The target is a cupin domain protein from Pseudomonadota, annotated as containing an (S)-ureidoglycine aminohydrolase domain. The site of interest is a patch of beta strands and neighbouring loops, and the binder is an antibody Fv.

Target sequence: MTTPIMKSPLAITDLVDWGVIPTMIEGESRTSGKLLHKGPEGRSECGLWVCTPGKWHCHVTGDEFCHFLEGRCTYVHESGEVIEIEPDTAAFFPQDWKGVCTVHETIKKVYMIR

Starting binder: VH: QVQLKQSDAELVKPGASVKISCKASGYIFIEYLLHWVKQKPEQGLDWIGYIVTDFDITKYNEKFKDKVTLTADKSSSTASMHLNSLTSEDSAVYFCKREHRDDDYWGQGTTLTVSS VL: DILMTQSHKFMSTSVGDRVSITCKASQDINTNVAWYQQKPGRSPKVLIYSGDILETGVPDRFTGSGSGTDFTLTISNVQSEDLTDYFCQQSLGLELTFGVGTKLELK

This is the structural model for those sequences.
Amino acid sequence: MTTPIMKSPLAITDLVDWGVIPTMIEGESRTSGKLLHKGPEGRSECGLWVCTPGKWHCHVTGDEFCHFLEGRCTYVHESGEVIEIEPDTAAFFPQDWKGVCTVHETIKKVYMIR
Amino acid sequence: QVQLKQSDAELVKPGASVKISCKASGYIFIEYLLHWVKQKPEQGLDWIGYIVTDFDITKYNEKFKDKVTLTADKSSSTASMHLNSLTSEDSAVYFCKREHRDDDYWGQGTTLTVSS
Amino acid sequence: DILMTQSHKFMSTSVGDRVSITCKASQDINTNVAWYQQKPGRSPKVLIYSGDILETGVPDRFTGSGSGTDFTLTISNVQSEDLTDYFCQQSLGLELTFGVGTKLELK
Repeated sequence: MTTPIMKSPLAITDLVDWGVIPTMIEGESRTSGKLLHKGPEGRSECGLWVCTPGKWHCHVTGDEFCHFLEGRCTYVHESGEVIEIEPDTAAFFPQDWKGVCTVHETIKKVYMIR
Repeated sequence: QVQLKQSDAELVKPGASVKISCKASGYIFIEYLLHWVKQKPEQGLDWIGYIVTDFDITKYNEKFKDKVTLTADKSSSTASMHLNSLTSEDSAVYFCKREHRDDDYWGQGTTLTVSS
Repeated sequence: DILMTQSHKFMSTSVGDRVSITCKASQDINTNVAWYQQKPGRSPKVLIYSGDILETGVPDRFTGSGSGTDFTLTISNVQSEDLTDYFCQQSLGLELTFGVGTKLELK
């Protein structure tokens, strides 16, 4: 067993297409990524994720830690809380966080969700 | 283990409506969208649409938008396809299919026969 | 509106041969293509996705190639169980667009 590592994630460009966000409100956000590790039965996952501009309904179904490496987006929680994301921002979304994400500039983030 | 179990074959009369179900198990239902696909005998695969099970957001192939309604019931992990105003052109095998991420999962298919 | 064209509806081959099934997309889809096998009375089964990635549990005699608009599924050392239907499918968008299929049959 070898420990998976991802060096220089910001510089990675050979991404797998993960498709268009199916919950779009406005525009067409296309996602891509590179999986670093997936836990048993797919209950946890970490990797690199890229999302192009657009506005979409967001439901974070597990606890998710993110480090946004580049891009800009705005998260609005269903309670009305507004979270502005800029490059080099870390965030934690508790399980069942629901709201709307507006991606202004293409997002590249490393994440872990469980 | 992931499974999509579809309802039994249907024999119906023209003009009627029918509901075909797809019960999901072995994974978290709201985390994957489900596609529906039509296949007439000796023909290719015709995409009907998808449903985002978490939000009840649907997208339809324009060809089917007036024929088909897709629904999902989170409490029973069951997606359903409703077909209205049936004609002989609707006789086909209908599949539900989970969004492909790592693995591919299809229901076993439901044969619909519309016969006068 | 992406169209996937399989120009040969039927292809004849022999057990042990190498055969290539082709598919053309109506626009550049990079490597966003999947290949499916379907046996009579069964649901489709993906063999290859993202152009050349082999689905888990699929024999390595199946290979996918191509990018842009022209794609190929190659079966080396054809087995009797391979004499069935094959479909390409674009995966660029959320809608699933399938080719009409190619039936591989015994020469």

The site mixes hydrophobic residues (W18, V20, P22, L35) with polar ones (T23, H57, H59, T61, Y111) and charges of both signs (D17, R30, K38, R43, E45). Target residues carry no prefix, while H: and L: mark the binder's heavy and light chains, each numbered sequentially. All structures and binding effects here are computed, and it would take experiments to confirm them.

Each variant is built on the best design so far, the incumbent. The first incumbent is the starting binder, which has no reliable placement on the target.

## Variant 1: H:D54E and H:I57L

After H:D54E and H:I57L, the predicted affinity for the target is lower. Both CDR-H2 swaps are conservative: one lengthens an acid, and the other moves a hydrophobic branch point. Neither design docks convincingly, so contacts cannot explain the drop.

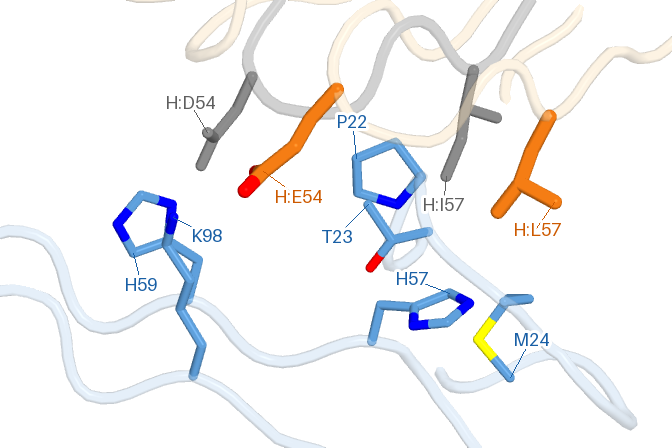
H:D54E and H:I57L near target P22, T23, H57 and H59, with old side chains gray, new ones orange and target residues blue. These views use one predicted model apiece and draw its polar contacts as dashes; a bond that most other predictions lack is treated as absent in the text.

## Variant 2: H:D54N and H:F55Q

In this model, H:D54N with H:F55Q appears to leave the binder worse at binding the target. CDR-H2 trades a negative charge and an aromatic ring for two neutral amides. The placement stays uncertain, and either loss could be responsible.

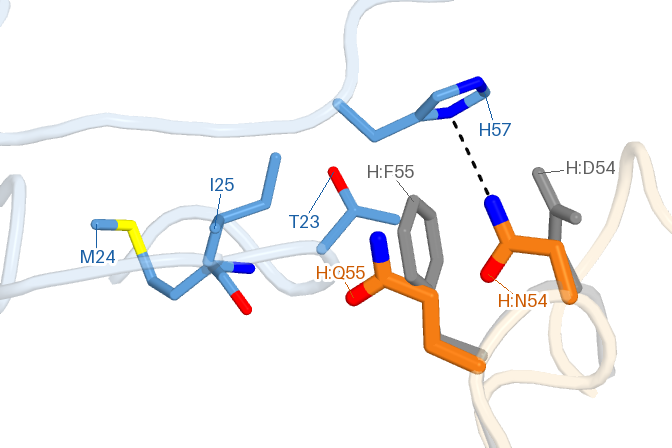
H:D54N and H:F55Q near target T23, M24, I25 and H57, with the old binder laid onto the new pose.

## Variant 3: H:D54R and L:L92Y

Adding H:D54R and L:L92Y should make binding weaker. The first reverses a charge in CDR-H2, and the second puts an aromatic ring in CDR-L3. With two simultaneous swaps and no dependable structure, we cannot assign the blame.

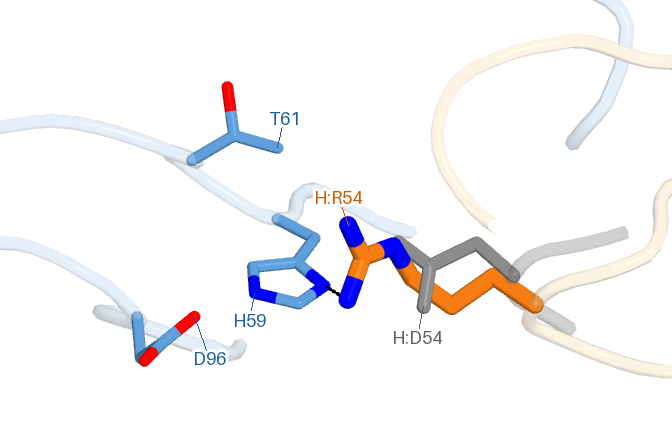
H:D54R near target H59, T61 and D96.

## Variant 4: H:I30G

Against the target, the H:I30G variant is predicted to perform worse than the incumbent. Glycine removes a hydrophobic side chain from CDR-H1 and frees the backbone. Either might be costly, but there is no settled interface to inspect.

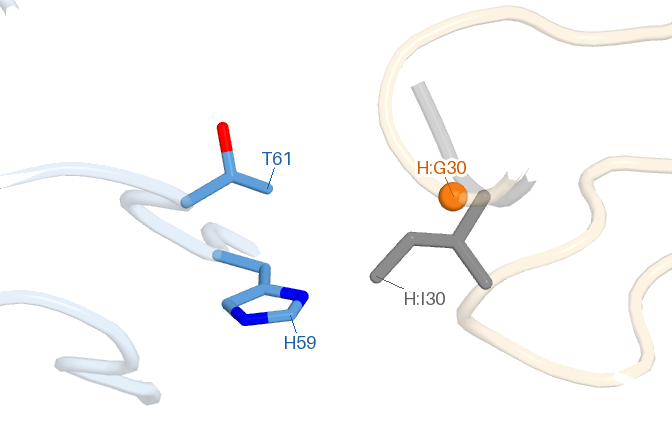
H:I30G near target H59 and T61.

## Variant 5: H:L33R and L:N32E

As far as modelled binding goes, H:L33R with L:N32E is detrimental. Neutral positions in CDR-H1 and CDR-L1 both become charged, and burying a charge without a partner is generally expensive. That remains a guess, since the binder still finds no clear position.

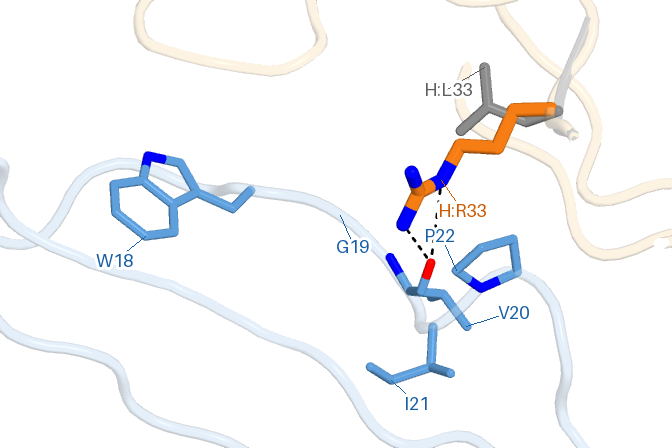
H:L33R near target W18, V20, I21 and P22, with the old binder laid onto the new pose.

## Variant 6: H:E31L

The computed binding verdict on H:E31L: improved. The binder now takes a defined position, with H:L31 in CDR-H1 resting against target T61. Leucine can cover threonine's methyl group without the cost of stripping water from a carboxylate, which may explain the gain. This variant becomes the incumbent.

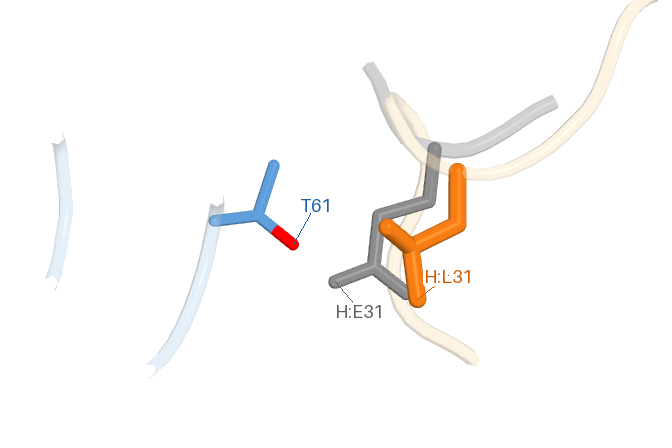
H:E31L beside target T61.

## Variant 7: H:I57V and L:L92A

After H:I57V and L:L92A, the expected affinity is lower. In the incumbent, H:I57 lies against target T23, and L:L92 makes a backbone hydrogen bond to target R30. With both side chains trimmed, the placement becomes uncertain again. Alanine can still make backbone bonds, so lost hydrophobic bulk at either position is a plausible cause.

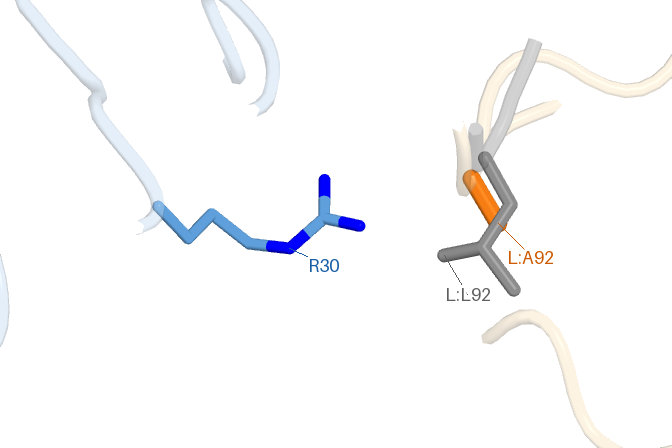
L:L92A beside target R30.

## Variant 8: H:F29P and H:R101K

In this model, H:F29P with H:R101K appears to make a better binder. H:R101 in CDR-H3 has no lasting contact, whereas H:K101 lies against target W18, forms a salt bridge with E45 and hydrogen-bonds to Y111. Lysine suits such a spot, offering a hydrocarbon stem to the ring and a compact charged tip to the polar groups.

Neither H:F29 nor H:P29 engages the target, but nearby contacts shift. H:Y32 takes over packing against target T61 from H:L31 and adds a hydrogen bond to it, while H:L33 loses its packing with P22. The lysine is the more visible explanation, yet proline may help by shaping CDR-H1. Both are kept.

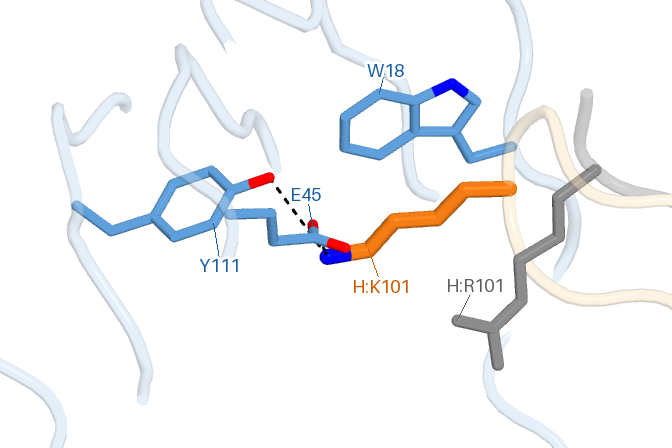
H:R101K with target W18, E45 and Y111.

## Variant 9: L:N32S

Adding L:N32S should make binding much weaker. L:N32 only grazes target D17 and R30, yet with the shorter serine the binder no longer docks reliably. Such faint contacts do not explain so large a loss.

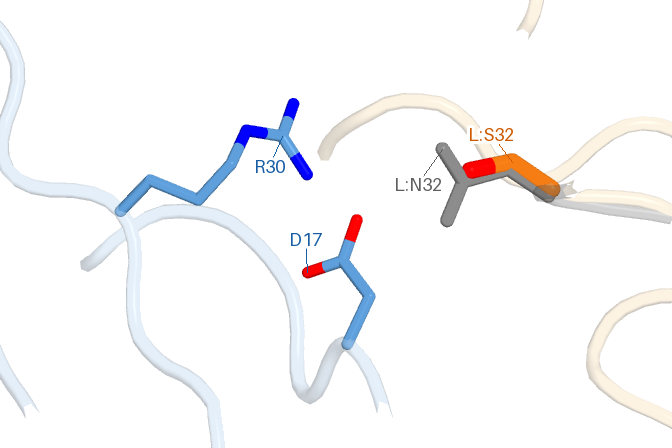
L:N32S near target D17 and R30, with the variant laid onto the earlier design's pose.

## Variant 10: H:F55D

The H:F55D variant is predicted to perform far worse than the incumbent. The ring of H:F55 nestles against target T23, H57 and H59, and with aspartate the binding position becomes unclear. An acid might look attractive beside histidines, but they are often uncharged, and a small carboxylate probably cannot replace a broad packing surface.

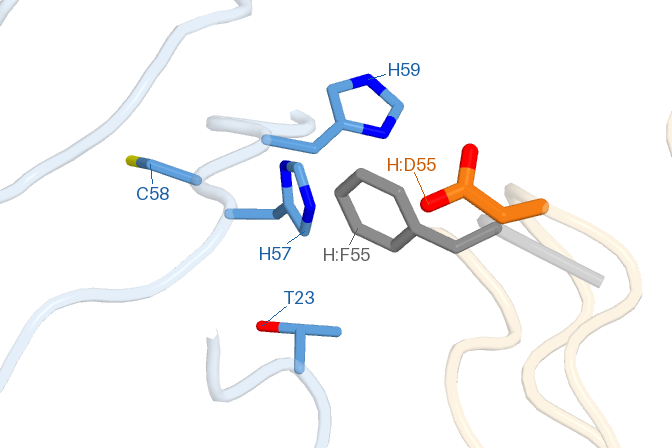
H:F55D near target T23, H57, C58 and H59, with the variant laid onto the earlier design's pose.

## Variant 11: H:F55S

For predicted binding, H:F55S is strongly detrimental. The ring that meets target T23, H57 and H59 is again removed, and the defined placement goes with it. Because serine is neutral, this result and the aspartate one together point to the missing ring more than to an unwanted charge.

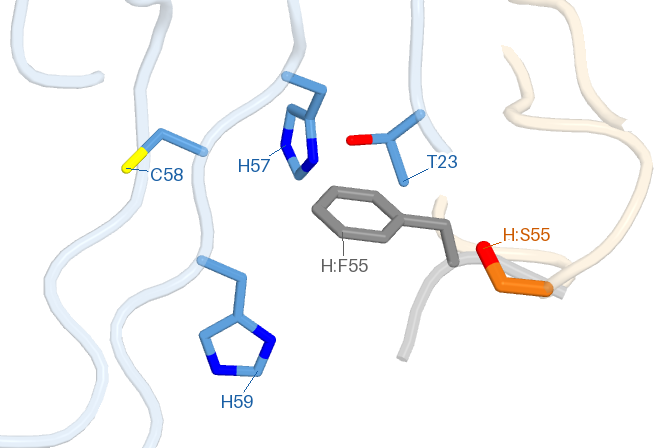
H:F55S near target T23, H57, C58 and H59.

## Variant 12: H:Y32R and L:L92Y

The computed binding verdict on H:Y32R with L:L92Y: greatly improved. H:R32 still leans on target T61, though without the tyrosine's hydrogen bond. L:Y92 keeps the backbone bond to target R30 and now also packs against it, as aromatic rings readily do with arginine. Elsewhere, H:D102 gains packing with target K38, while D17 gains a hydrogen bond from L:N30 and packing from L:N32.

Both swaps join the incumbent, and neither can be credited alone. Notice that L:L92Y is also in the losing pair of variant 3, with another partner and background. A poor result for a pair does not rule out each member.

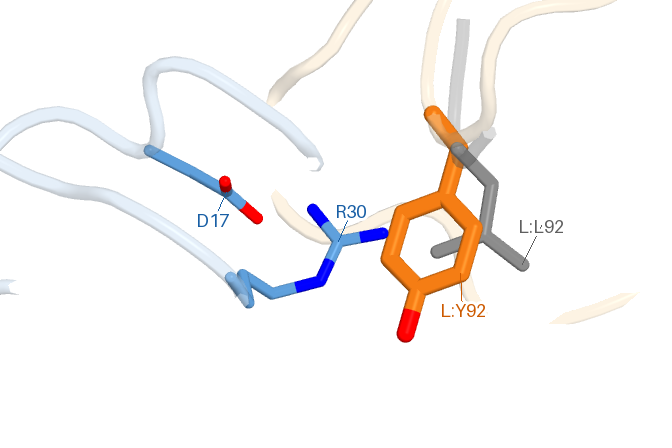
L:L92Y with target D17 and R30.

## Variant 13: H:I30G and L:N32S

After H:I30G and L:N32S, the modelled affinity is lower. L:S32 preserves the asparagine's hydrogen bond to target D17 but not its packing, and neither H:I30 nor H:G30 holds a contact. The L:N30 bond to D17 and the H:D102 packing with K38 disappear, although H:V52 now reaches T23. Each swap also loses alone in an earlier background, so both may contribute.

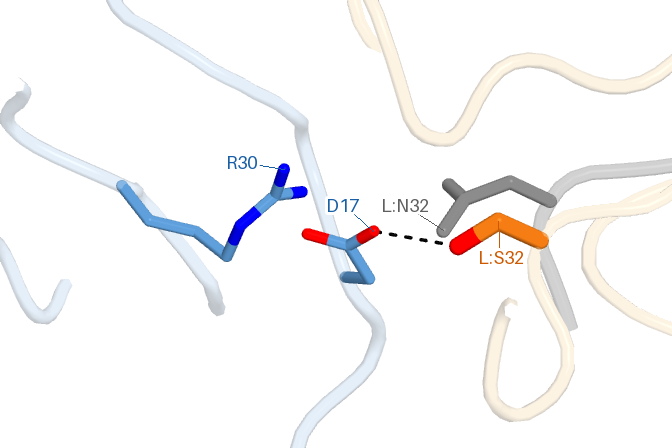
L:N32S with target D17 and R30.

## Variant 14: H:L33M

In this model, H:L33M appears to leave the binder no better or worse. Leucine only brushes target P22, while the longer methionine sits against it. H:V52 also gains packing with T23, but H:R32 loses it with T61. These changes may cancel out, and the incumbent keeps its leucine.

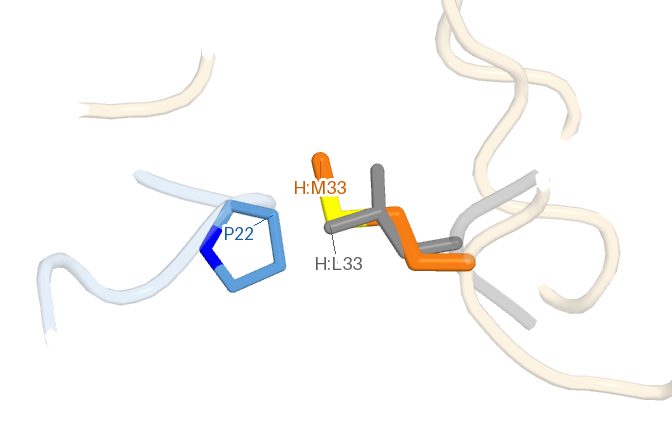
H:L33M beside target P22.

## Variant 15: H:E99K and L:T31K

Adding H:E99K and L:T31K should make binding tighter. Neither position touches the target consistently, before or after, so the effect seems indirect. In CDR-H3, H:K101 adds packing with target E45 and re-establishes its hydrogen bond to Y111. H:D102 gives up its packing and salt bridge with K38 and hydrogen-bonds to W18, while L:N30 loses its bond to D17.

The added positive charge may suit the site's acids, or it may reshape CDR-H3. The two swaps cannot be separated here, and both are carried forward.

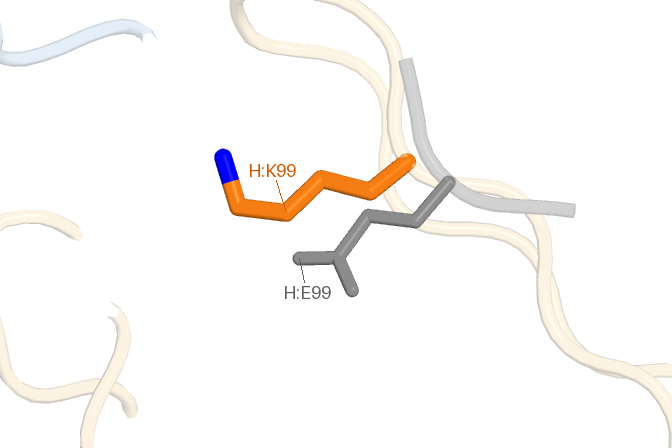
H:E99K, with no target residue close enough to be drawn.

## Variant 16: L:I53V

The L:I53V variant is expected to perform on par with the incumbent. L:I53 in CDR-L2 just skims target V16, and the shorter valine makes no lasting contact. This marginal touch seems to matter little, and the swap is not kept.

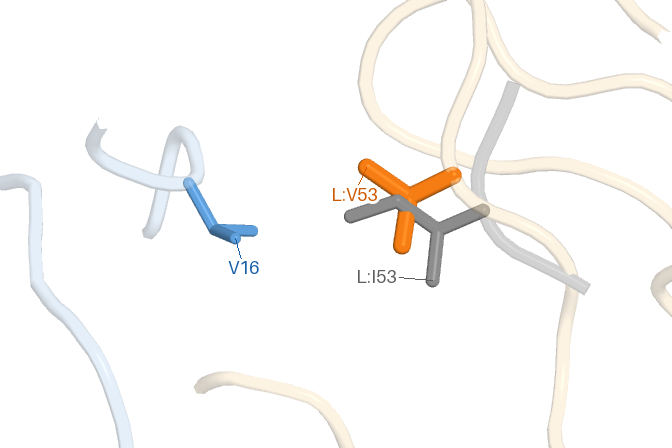
L:I53V near target V16.

## The best design and what the target favors

The best design is variant 15, carrying H:F29P, H:E31L, H:Y32R, H:E99K, H:R101K, L:T31K and L:L92Y. It is predicted to bind far better than the start, through a confidently modelled interface.

Final binder: VH: QVQLKQSDAELVKPGASVKISCKASGYIPILRLLHWVKQKPEQGLDWIGYIVTDFDITKYNEKFKDKVTLTADKSSSTASMHLNSLTSEDSAVYFCKRKHKDDDYWGQGTTLTVSS VL: DILMTQSHKFMSTSVGDRVSITCKASQDINKNVAWYQQKPGRSPKVLIYSGDILETGVPDRFTGSGSGTDFTLTISNVQSEDLTDYFCQQSYGLELTFGVGTKLELK

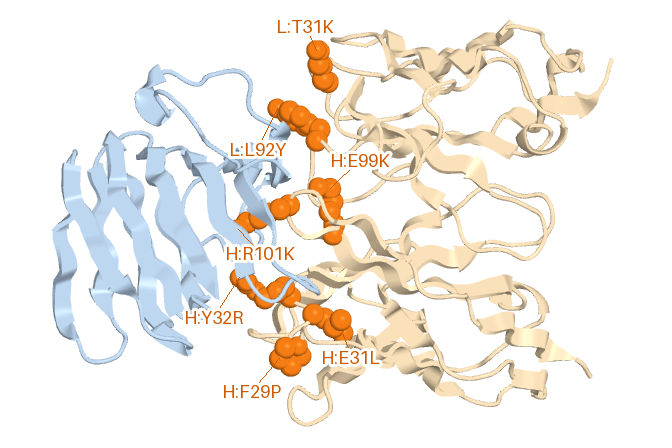
The whole final complex, with the target pale blue, the binder pale orange and side chains that differ from the start as orange spheres.

In CDR-H2, the predictions favor keeping the aromatic H:F55 against target T23, H57 and H59. Hydrophobic H:V52 and H:I57 flank it on P22 and T23, and H:D54 hydrogen-bonds to H59. In CDR-H3, they favor a lysine, H:K101, among W18, E45 and Y111. Two acids follow it: H:D102 meets W18 and L35, and H:D103 forms a salt bridge with K38. CDR-H1 supplies sizeable packing side chains, with H:Y27 on R43 and both H:I30 and H:R32 on T61 in the final model.

On the light chain, the favored design has the amide of L:N32 at target D17, aromatic L:Y92 on R30 and hydrophobic L:L94 over V20 and P22. The lysines H:K99 and L:K31 appear helpful as a pair, despite lacking steady contacts.

The predictions argue most strongly against small polar replacements for H:F55 and against serine in place of L:N32. They also disfavor glycine in place of H:I30 and trimming H:I57 and L:L92 together. Every pair that alters H:D54 fares worse too, though that position is never tested alone or in a reliably docked binder.